Side-chain swaps in a minibinder against a Thiocystis PilZ domain-containing protein

The target is a PilZ domain-containing protein from Thiocystis.

Target sequence: MDHRLGQRVDITLPVRLRFQDQTNHSGFTVNVGRGGMFVETRAPVPAHGCVEVQIALDLSAGGQDILLSAFVVHRFGSGLGLMFRDLDASNGQMIENLLIQFG

Starting minibinder sequence: PELKEFESFEEVIEFVRERIEKDPEVKEIKPQGDDEEGRLTIIIQGEGKELIEELKKIDKEIEKRIKNMKFRMSALVLN

Structure prediction before any mutation:
Amino acid sequence: MDHRLGQRVDITLPVRLRFQDQTNHSGFTVNVGRGGMFVETRAPVPAHGCVEVQIALDLSAGGQDILLSAFVVHRFGSGLGLMFRDLDASNGQMIENLLIQFG
Amino acid sequence: PELKEFESFEEVIEFVRERIEKDPEVKEIKPQGDDEEGRLTIIIQGEGKELIEELKKIDKEIEKRIKNMKFRMSALVLN
Repeated sequence: MDHRLGQRVDITLPVRLRFQDQTNHSGFTVNVGRGGMFVETRAPVPAHGCVEVQIALDLSAGGQDILLSAFVVHRFGSGLGLMFRDLDASNGQMIENLLIQFG
Repeated sequence: PELKEFESFEEVIEFVRERIEKDPEVKEIKPQGDDEEGRLTIIIQGEGKELIEELKKIDKEIEKRIKNMKFRMSALVLN
């Protein structure tokens, strides 16, 4: 379990969480890894654990925001631990690029 | 001349605010950091396509006019 968290990089980027009830919640990343991330947010724990995540990239990067699905796997303090659900090749590469840029 | 360097993070914040604050899609302009390393997050309520393109132009202008500051800007669309 713990080795599956892998390397996490401290990254602060804005995020939007869309819950299954269609509510939107804002926050920011605290750290990001290949399989998940921890986000600071005032959002409650959602009734349905799958959420849509939008990570806003720096405008200088010239790219699209990262849009992905994740499971909420735990709440810790003022944040949510997220495990990425289905990373396609494009989103996987975008996550790798973040880890390289900020690592 | 036109390419006067920004001397502080506050000058950068005001430069952006002046250009976008009246756009109805701008919900919030959130600065974080200081004169050495600053981040500006623009919270957008709506589609934001034209505003984001304008912010990209503003970001490039800022890049030309900073020397000793690490500056980053992001836009977050709440739709």

All structures and outcomes described here come from computation, and none has been measured.

The first candidate, p.Arg39Tyr + p.Ser74Ala, is predicted to bind worse than the starting sequence. Arg39, on the binder's second strand, originally hydrogen-bonds to the backbone of target Thr12 and forms a salt bridge with target Asp58. Ser74, on the third strand, rests against target Pro14 and hydrogen-bonds to the target's Leu57 backbone and Asp58. The candidate cannot be placed reliably on the target. Removing these polar anchors is a plausible cause, though neither swap can be blamed separately. The starting design remains the parent sequence.

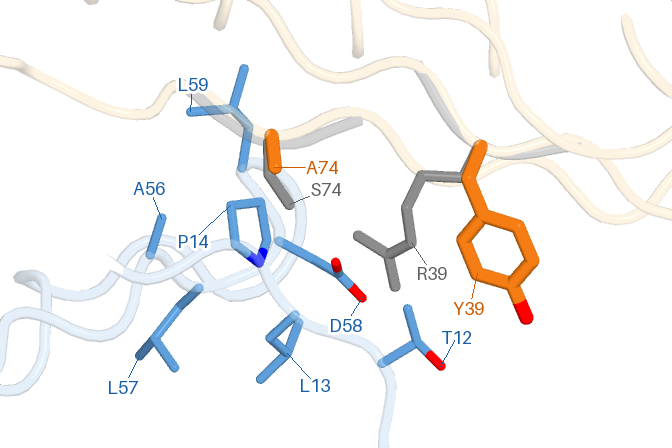
The p.Arg39Tyr + p.Ser74Ala swaps are overlaid on the earlier pose, with old side chains gray, new ones orange and target residues, including Thr12, Pro14 and Asp58, blue. The close-ups each come from a single predicted structure, whose polar contacts are dashed; the text goes by what most predictions agree on, which may be fewer bonds.

The swap p.Lys56Tyr, in the binder's second helix, is predicted to impair binding. Lys56 only grazes target Leu59 and Gly62, yet with tyrosine no dependable complex emerges. Such marginal contacts do not explain the result, and the swap is dropped.

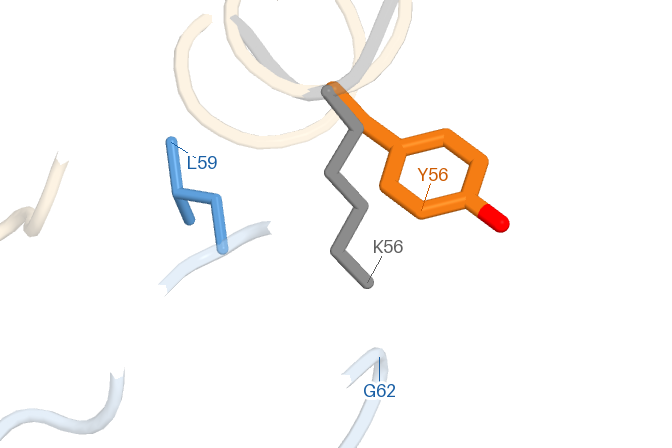
The p.Lys56Tyr swap is laid onto the earlier pose beside target Leu59 and Gly62.

With p.Val77Pro, on the binder's third strand, predicted binding is stronger. Valine and proline both make only glancing contact with target Arg16 and Gln54, and binder Leu76 loses its packing against target Ala56, so the contacts offer no clear explanation. Proline restricts the backbone and may hold this end of the strand in a suitable shape. This candidate becomes the parent sequence.

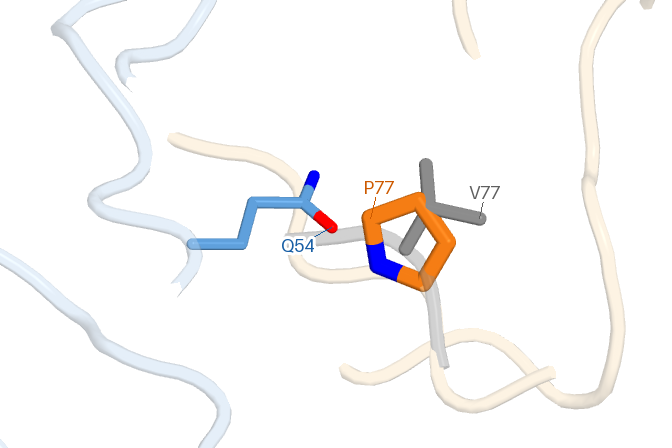
The p.Val77Pro swap is shown with target Gln54.

Introducing p.Ser74Tyr on the same strand leaves predicted binding about the same. In the parent sequence, Ser74 touches target Pro14 and hydrogen-bonds to target Asp58, whereas the larger tyrosine spreads over target Leu13, Pro14, Leu57 and Asp58. Binder Leu76 also reaches target Ser26. However, binder Arg39 loses its salt bridge to target Asp58, and binder Asn79 its backbone hydrogen bond to target Arg18. The added packing and the lost polar contacts may cancel, and serine stays.

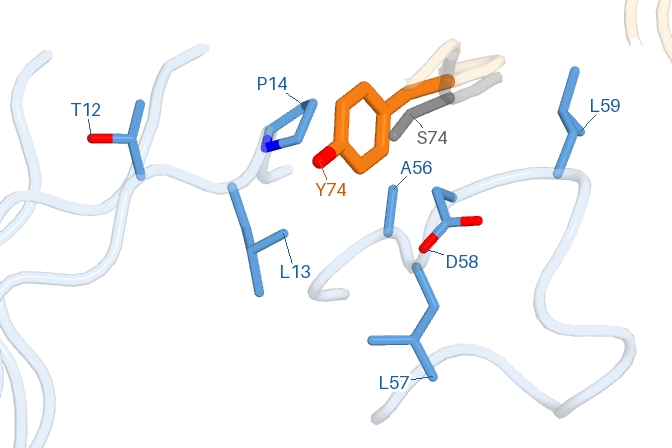
The p.Ser74Tyr swap appears among target residues including Leu13, Pro14, Leu57 and Asp58.

The pair p.Arg39Gln + p.Asp59Asn is predicted to improve binding. Binder Gln39 keeps the hydrogen bond to the target's Thr12 backbone but gives up the salt bridge to Asp58. Binder Asn59, in the second helix, brushes target Leu59 and Ser60 just as aspartate does. Elsewhere, binder Lys30 settles against target Phe28, and binder Glu63 and Arg72 gain hydrogen bonds to target Ser60 and the Thr12 backbone, respectively, while binder Ser74 loses its bond to target Asp58. The benefit may come from this wider adjustment and cannot be assigned to either swap alone. Both enter the parent sequence.

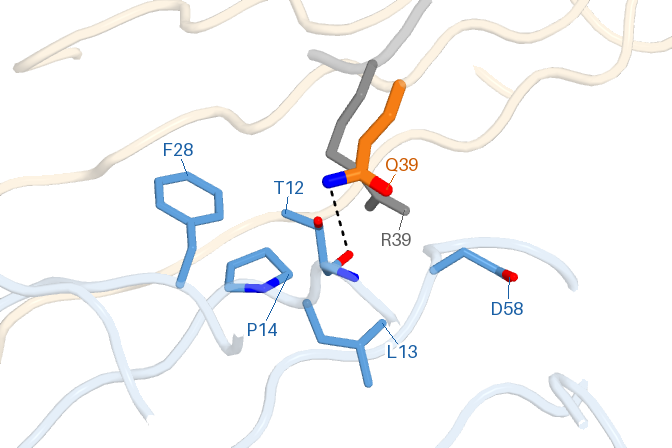
The p.Arg39Gln swap is shown with target Thr12, Leu13, Pro14, Phe28 and Asp58.

On the binder's second strand, p.Thr41Ile is expected to hurt binding severely. Thr41 sits against target Pro14 and Phe28, and the isoleucine candidate has no reliable binding position. Although both target residues are nonpolar, the space beside them may be too tight for a larger side chain, or the threonine hydroxyl may matter in a way the contacts do not show. Threonine is kept.

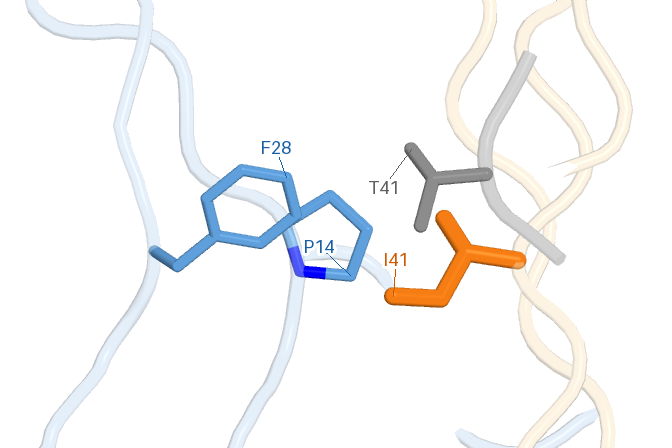
The p.Thr41Ile swap is drawn next to target Pro14 and Phe28.

Made in the current parent sequence, p.Ser74Tyr is predicted to boost binding greatly. Binder Ser74 now contacts only target Pro14, whereas tyrosine lies across target Leu13, Pro14, Ala56, Leu57 and Asp58, a largely nonpolar patch that suits an aromatic ring. Binder Arg72 trades its hydrogen bond to the target's Thr12 backbone for packing against target Phe102. The same swap is neutral before p.Arg39Gln + p.Asp59Asn, so its value depends on the background. A likely reason is that the ring no longer costs the binder a salt bridge and a serine hydrogen bond to target Asp58, since both are already gone. Tyr74 is carried forward.

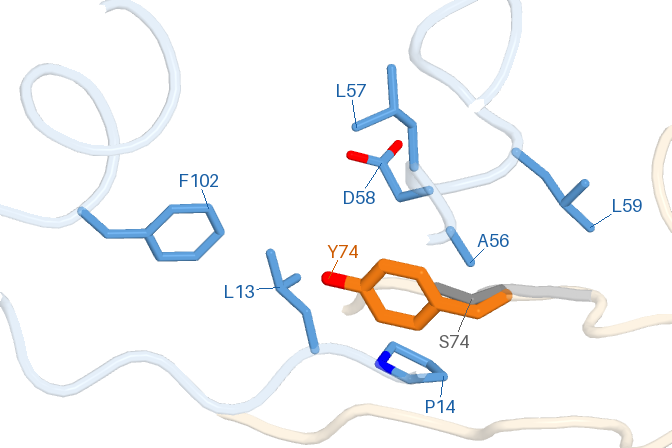
The p.Ser74Tyr swap is shown with target residues including Leu13, Pro14, Ala56, Leu57, Asp58 and Phe102.

The charge reversal p.Glu63Lys, in the binder's second helix, makes little difference to predicted binding. Glutamate's hydrogen bond to target Ser60 gives way to a faint contact, while binder Asn79 gains a backbone hydrogen bond to target Asn24. The glutamate bond appears dispensable, and the parent sequence is unchanged.

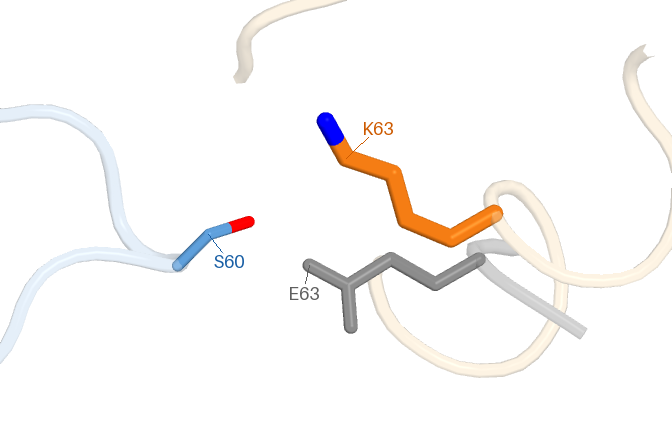
The p.Glu63Lys swap is seen beside target Ser60.

At the binder's C-terminus, p.Asn79Asp gives a candidate predicted to bind about as well as the parent sequence. Asn79 makes a backbone hydrogen bond to target Arg16, whereas aspartate only skims target Arg16 and Asn24. The new negative charge forms no salt bridge with the arginine, and the swap is not retained.

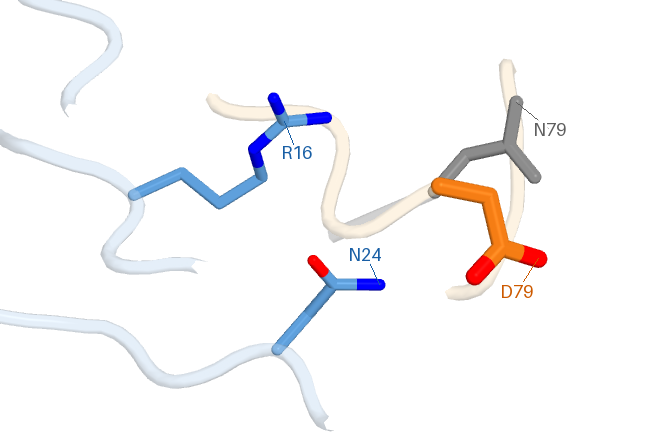
The p.Asn79Asp swap is shown with target Arg16 and Asn24.

After p.Ile62Val, predicted binding is essentially unchanged. Neither side chain at this position in the binder's second helix keeps contact with the target, which probably explains why removing a carbon matters so little. Isoleucine stays.

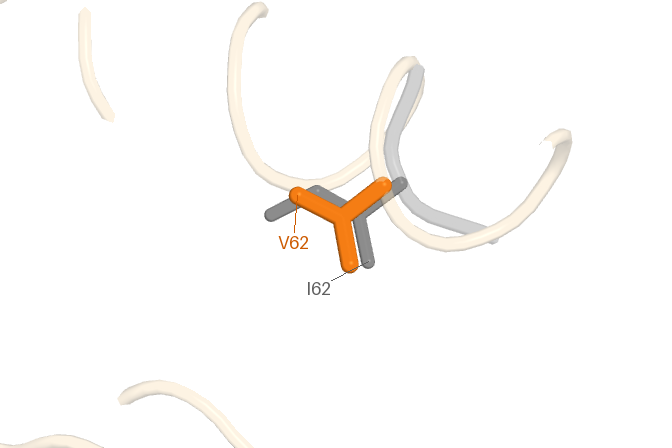
The p.Ile62Val swap is shown with no target residue near enough to draw.

The swap p.Met69Ile, in a binder loop, is predicted to have no appreciable effect on binding. It replaces a flexible nonpolar side chain with a branched one, but neither engages the target consistently. The parent sequence keeps methionine.

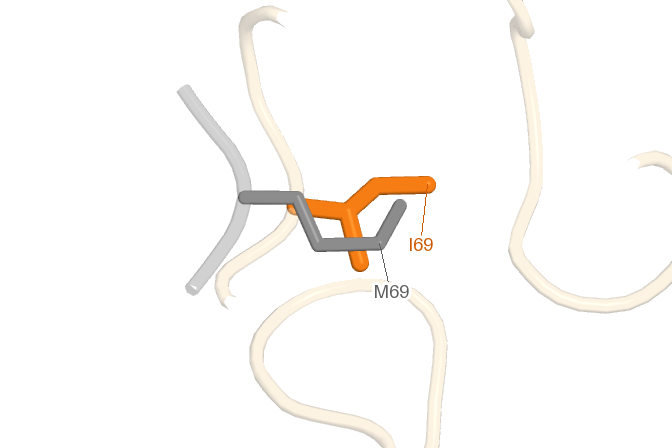
The p.Met69Ile swap appears without target residues, as none lies close by.

On the binder's second strand, p.Gln39Lys is predicted to diminish binding sharply. Glutamine hydrogen-bonds to the backbone of target Thr12, which lysine hardly touches. Binder Lys30, Gln32 and Thr41 all lose their packing against target Phe28. In exchange, binder Ala75 pairs its backbone with that of target Leu57, and binder Leu76 meets target Ala56. Positive charge alone is an unlikely cause, because arginine at position 39 also makes the Thr12 bond. Loss of that bond and of the Phe28 contacts fits better, and glutamine is kept.

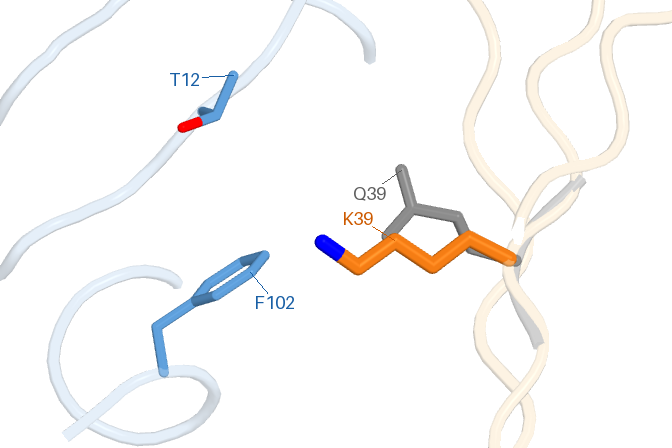
The p.Gln39Lys swap is shown near target Thr12 and Phe102, with the old binder laid onto the new pose.

Combining p.Glu50Lys + p.Glu63Lys in the binder's second helix leaves predicted binding level with the parent sequence. Position 50 has no lasting target contact with either charge. Lys63 again gives up the hydrogen bond to target Ser60, and binder Asn79 again gains a backbone bond to target Asn24. Charge at these helix positions seems to matter little, and neither swap is adopted.

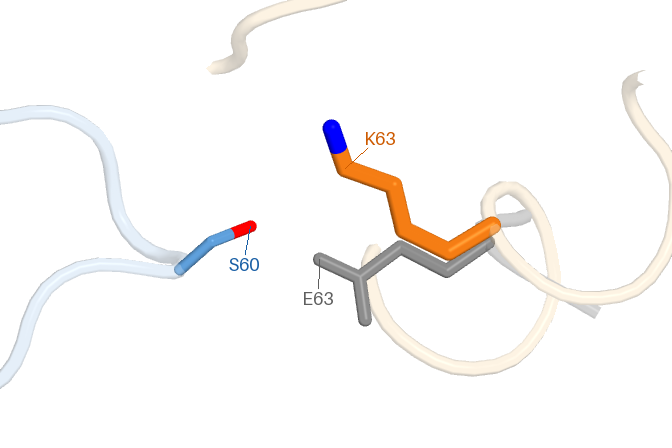
The p.Glu63Lys swap of this pair is drawn with target Ser60.

The candidate carrying p.Met73Arg, on the binder's third strand, is predicted to bind far worse. Met73 forms a backbone-to-backbone hydrogen bond with target Leu59 and also packs against it. With arginine, no trustworthy arrangement of the complex is found. A charged group is probably a poor partner for the leucine and may unsettle the backbone pairing as well. Methionine remains.

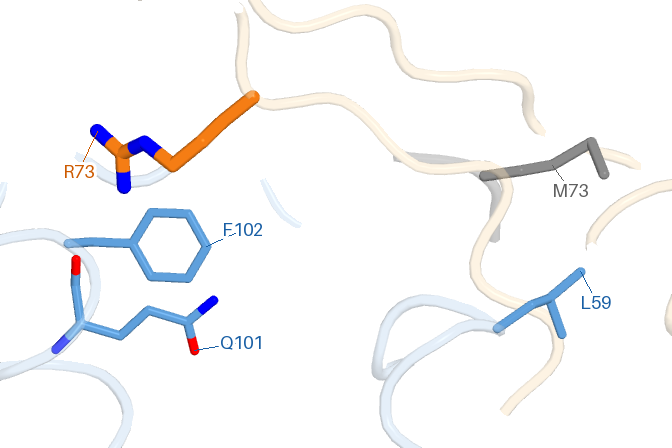
The p.Met73Arg swap is overlaid on the earlier pose with target Leu59, Gln101 and Phe102.

Together, p.Ile62Val + p.Glu63Lys are expected neither to help nor to hurt, matching their separate results. Binder position 62 still has no stable target contact, and Lys63 exchanges the hydrogen bond to target Ser60 for light contact with target Asp58 and Ser60. Binder Ala75 gains packing against target Leu59 without evident benefit. The parent sequence stands.

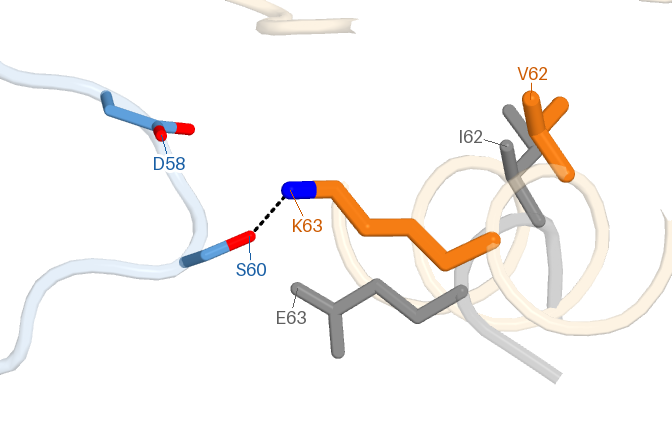
The p.Ile62Val + p.Glu63Lys swaps are shown with target Asp58 and Ser60.

With p.Gln32Asn, on the binder's first strand, predicted binding is much weaker. Glutamine lies against target Phe28, while asparagine, shorter by a methylene group, holds no contact with the target. Binder Thr41 also leaves Phe28, binder Gln39 loses its bond to target Thr12, and binder Arg72 comes away from target Asp58. Binder Ala75 gains a backbone bond with target Leu57, and binder Leu76 gains packing against target Ala56. Since the amide is conserved, side-chain reach seems to be what matters. The swap is discarded.

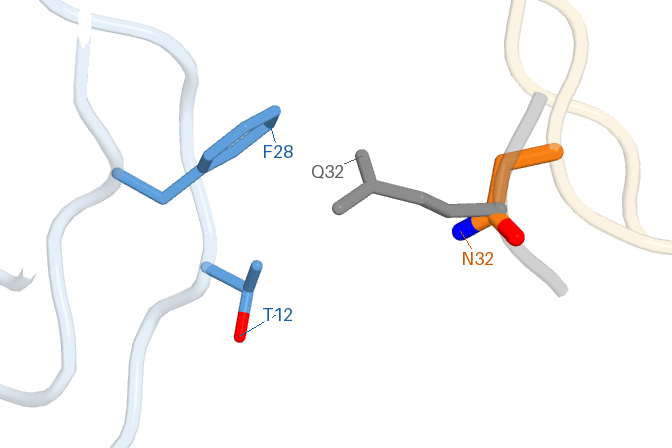
The p.Gln32Asn swap is drawn with target Thr12 and Phe28.

The terminal swap p.Asn79His is predicted to impair binding markedly. Histidine hydrogen-bonds to target Asp65 in place of asparagine's backbone bond to target Arg16. Aspartate also lacks that backbone bond and is neutral, so the more likely cause is a shift of the binder that accompanies the new contact. Binder Leu55, Ala75 and Leu76 gain contacts with target Leu59, Leu57 and Gln54, respectively, while binder Lys30 and Thr41 leave target Phe28 and binder Gln39 loses its bond to target Thr12. Asparagine is retained.

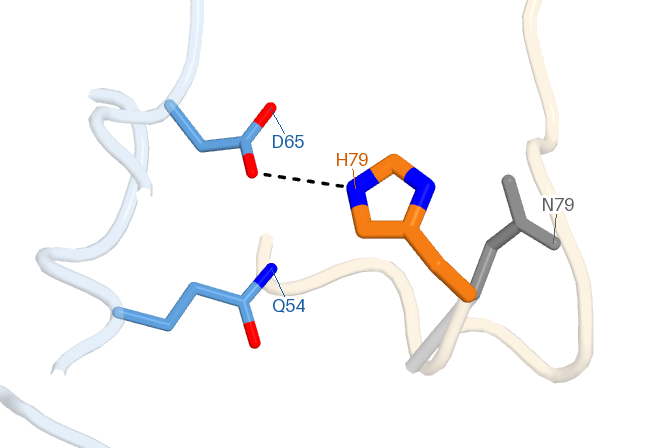
The p.Asn79His swap is shown near target Gln54 and Asp65, with the old binder laid onto the new pose.

The best design overall is p.Arg39Gln + p.Asp59Asn + p.Ser74Tyr + p.Val77Pro. It is predicted to bind far better than the starting sequence, and its interface is modelled with confidence.

Final sequence: PELKEFESFEEVIEFVRERIEKDPEVKEIKPQGDDEEGQLTIIIQGEGKELIEELKKINKEIEKRIKNMKFRMYALPLN

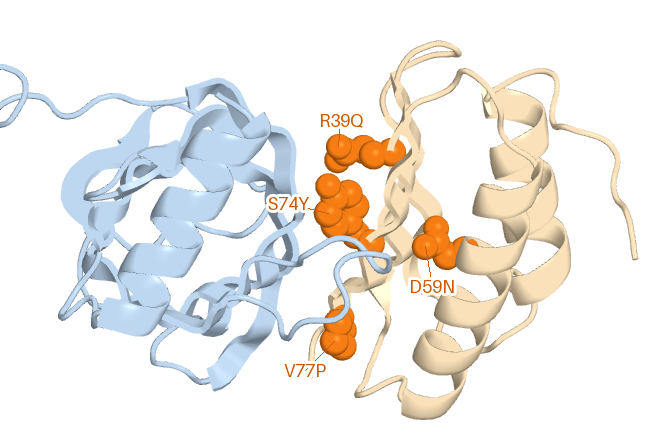
The whole final complex is shown with the target pale blue, the binder pale orange and the side chains that differ from the start as orange spheres.

For this target, the predictions favor a binder whose third strand supplies nonpolar packing. Binder Tyr74 covers the target patch around Leu13, Pro14, Ala56 and Leu57, although it helps only once Gln39 and Asn59 are present. Binder Met73 provides a nonpolar side chain and backbone pairing at target Leu59. Binder Leu76 and Leu78, neither of them varied, extend the packing to target Arg16 and Ser26, and proline is favored over valine between them. On the other strands, the predictions favor the reach of Gln32 and the compact Thr41 against target Phe28, where binder Lys30 also lies, and a side chain at position 39, such as glutamine, that hydrogen-bonds to the target's Thr12 backbone. From the second helix, binder Asn59 contacts target Leu59 and Ser60, while the swaps tried at binder positions 50, 62, 63 and 69 make little difference.

The predictions disfavor asparagine at binder position 32, lysine at 39, isoleucine at 41, tyrosine at 56, arginine at 73, histidine at 79 and the combination of Tyr39 with Ala74. More broadly, they disfavor swaps that gain backbone pairing at target Leu57 at the expense of the contacts with target Thr12 and Phe28.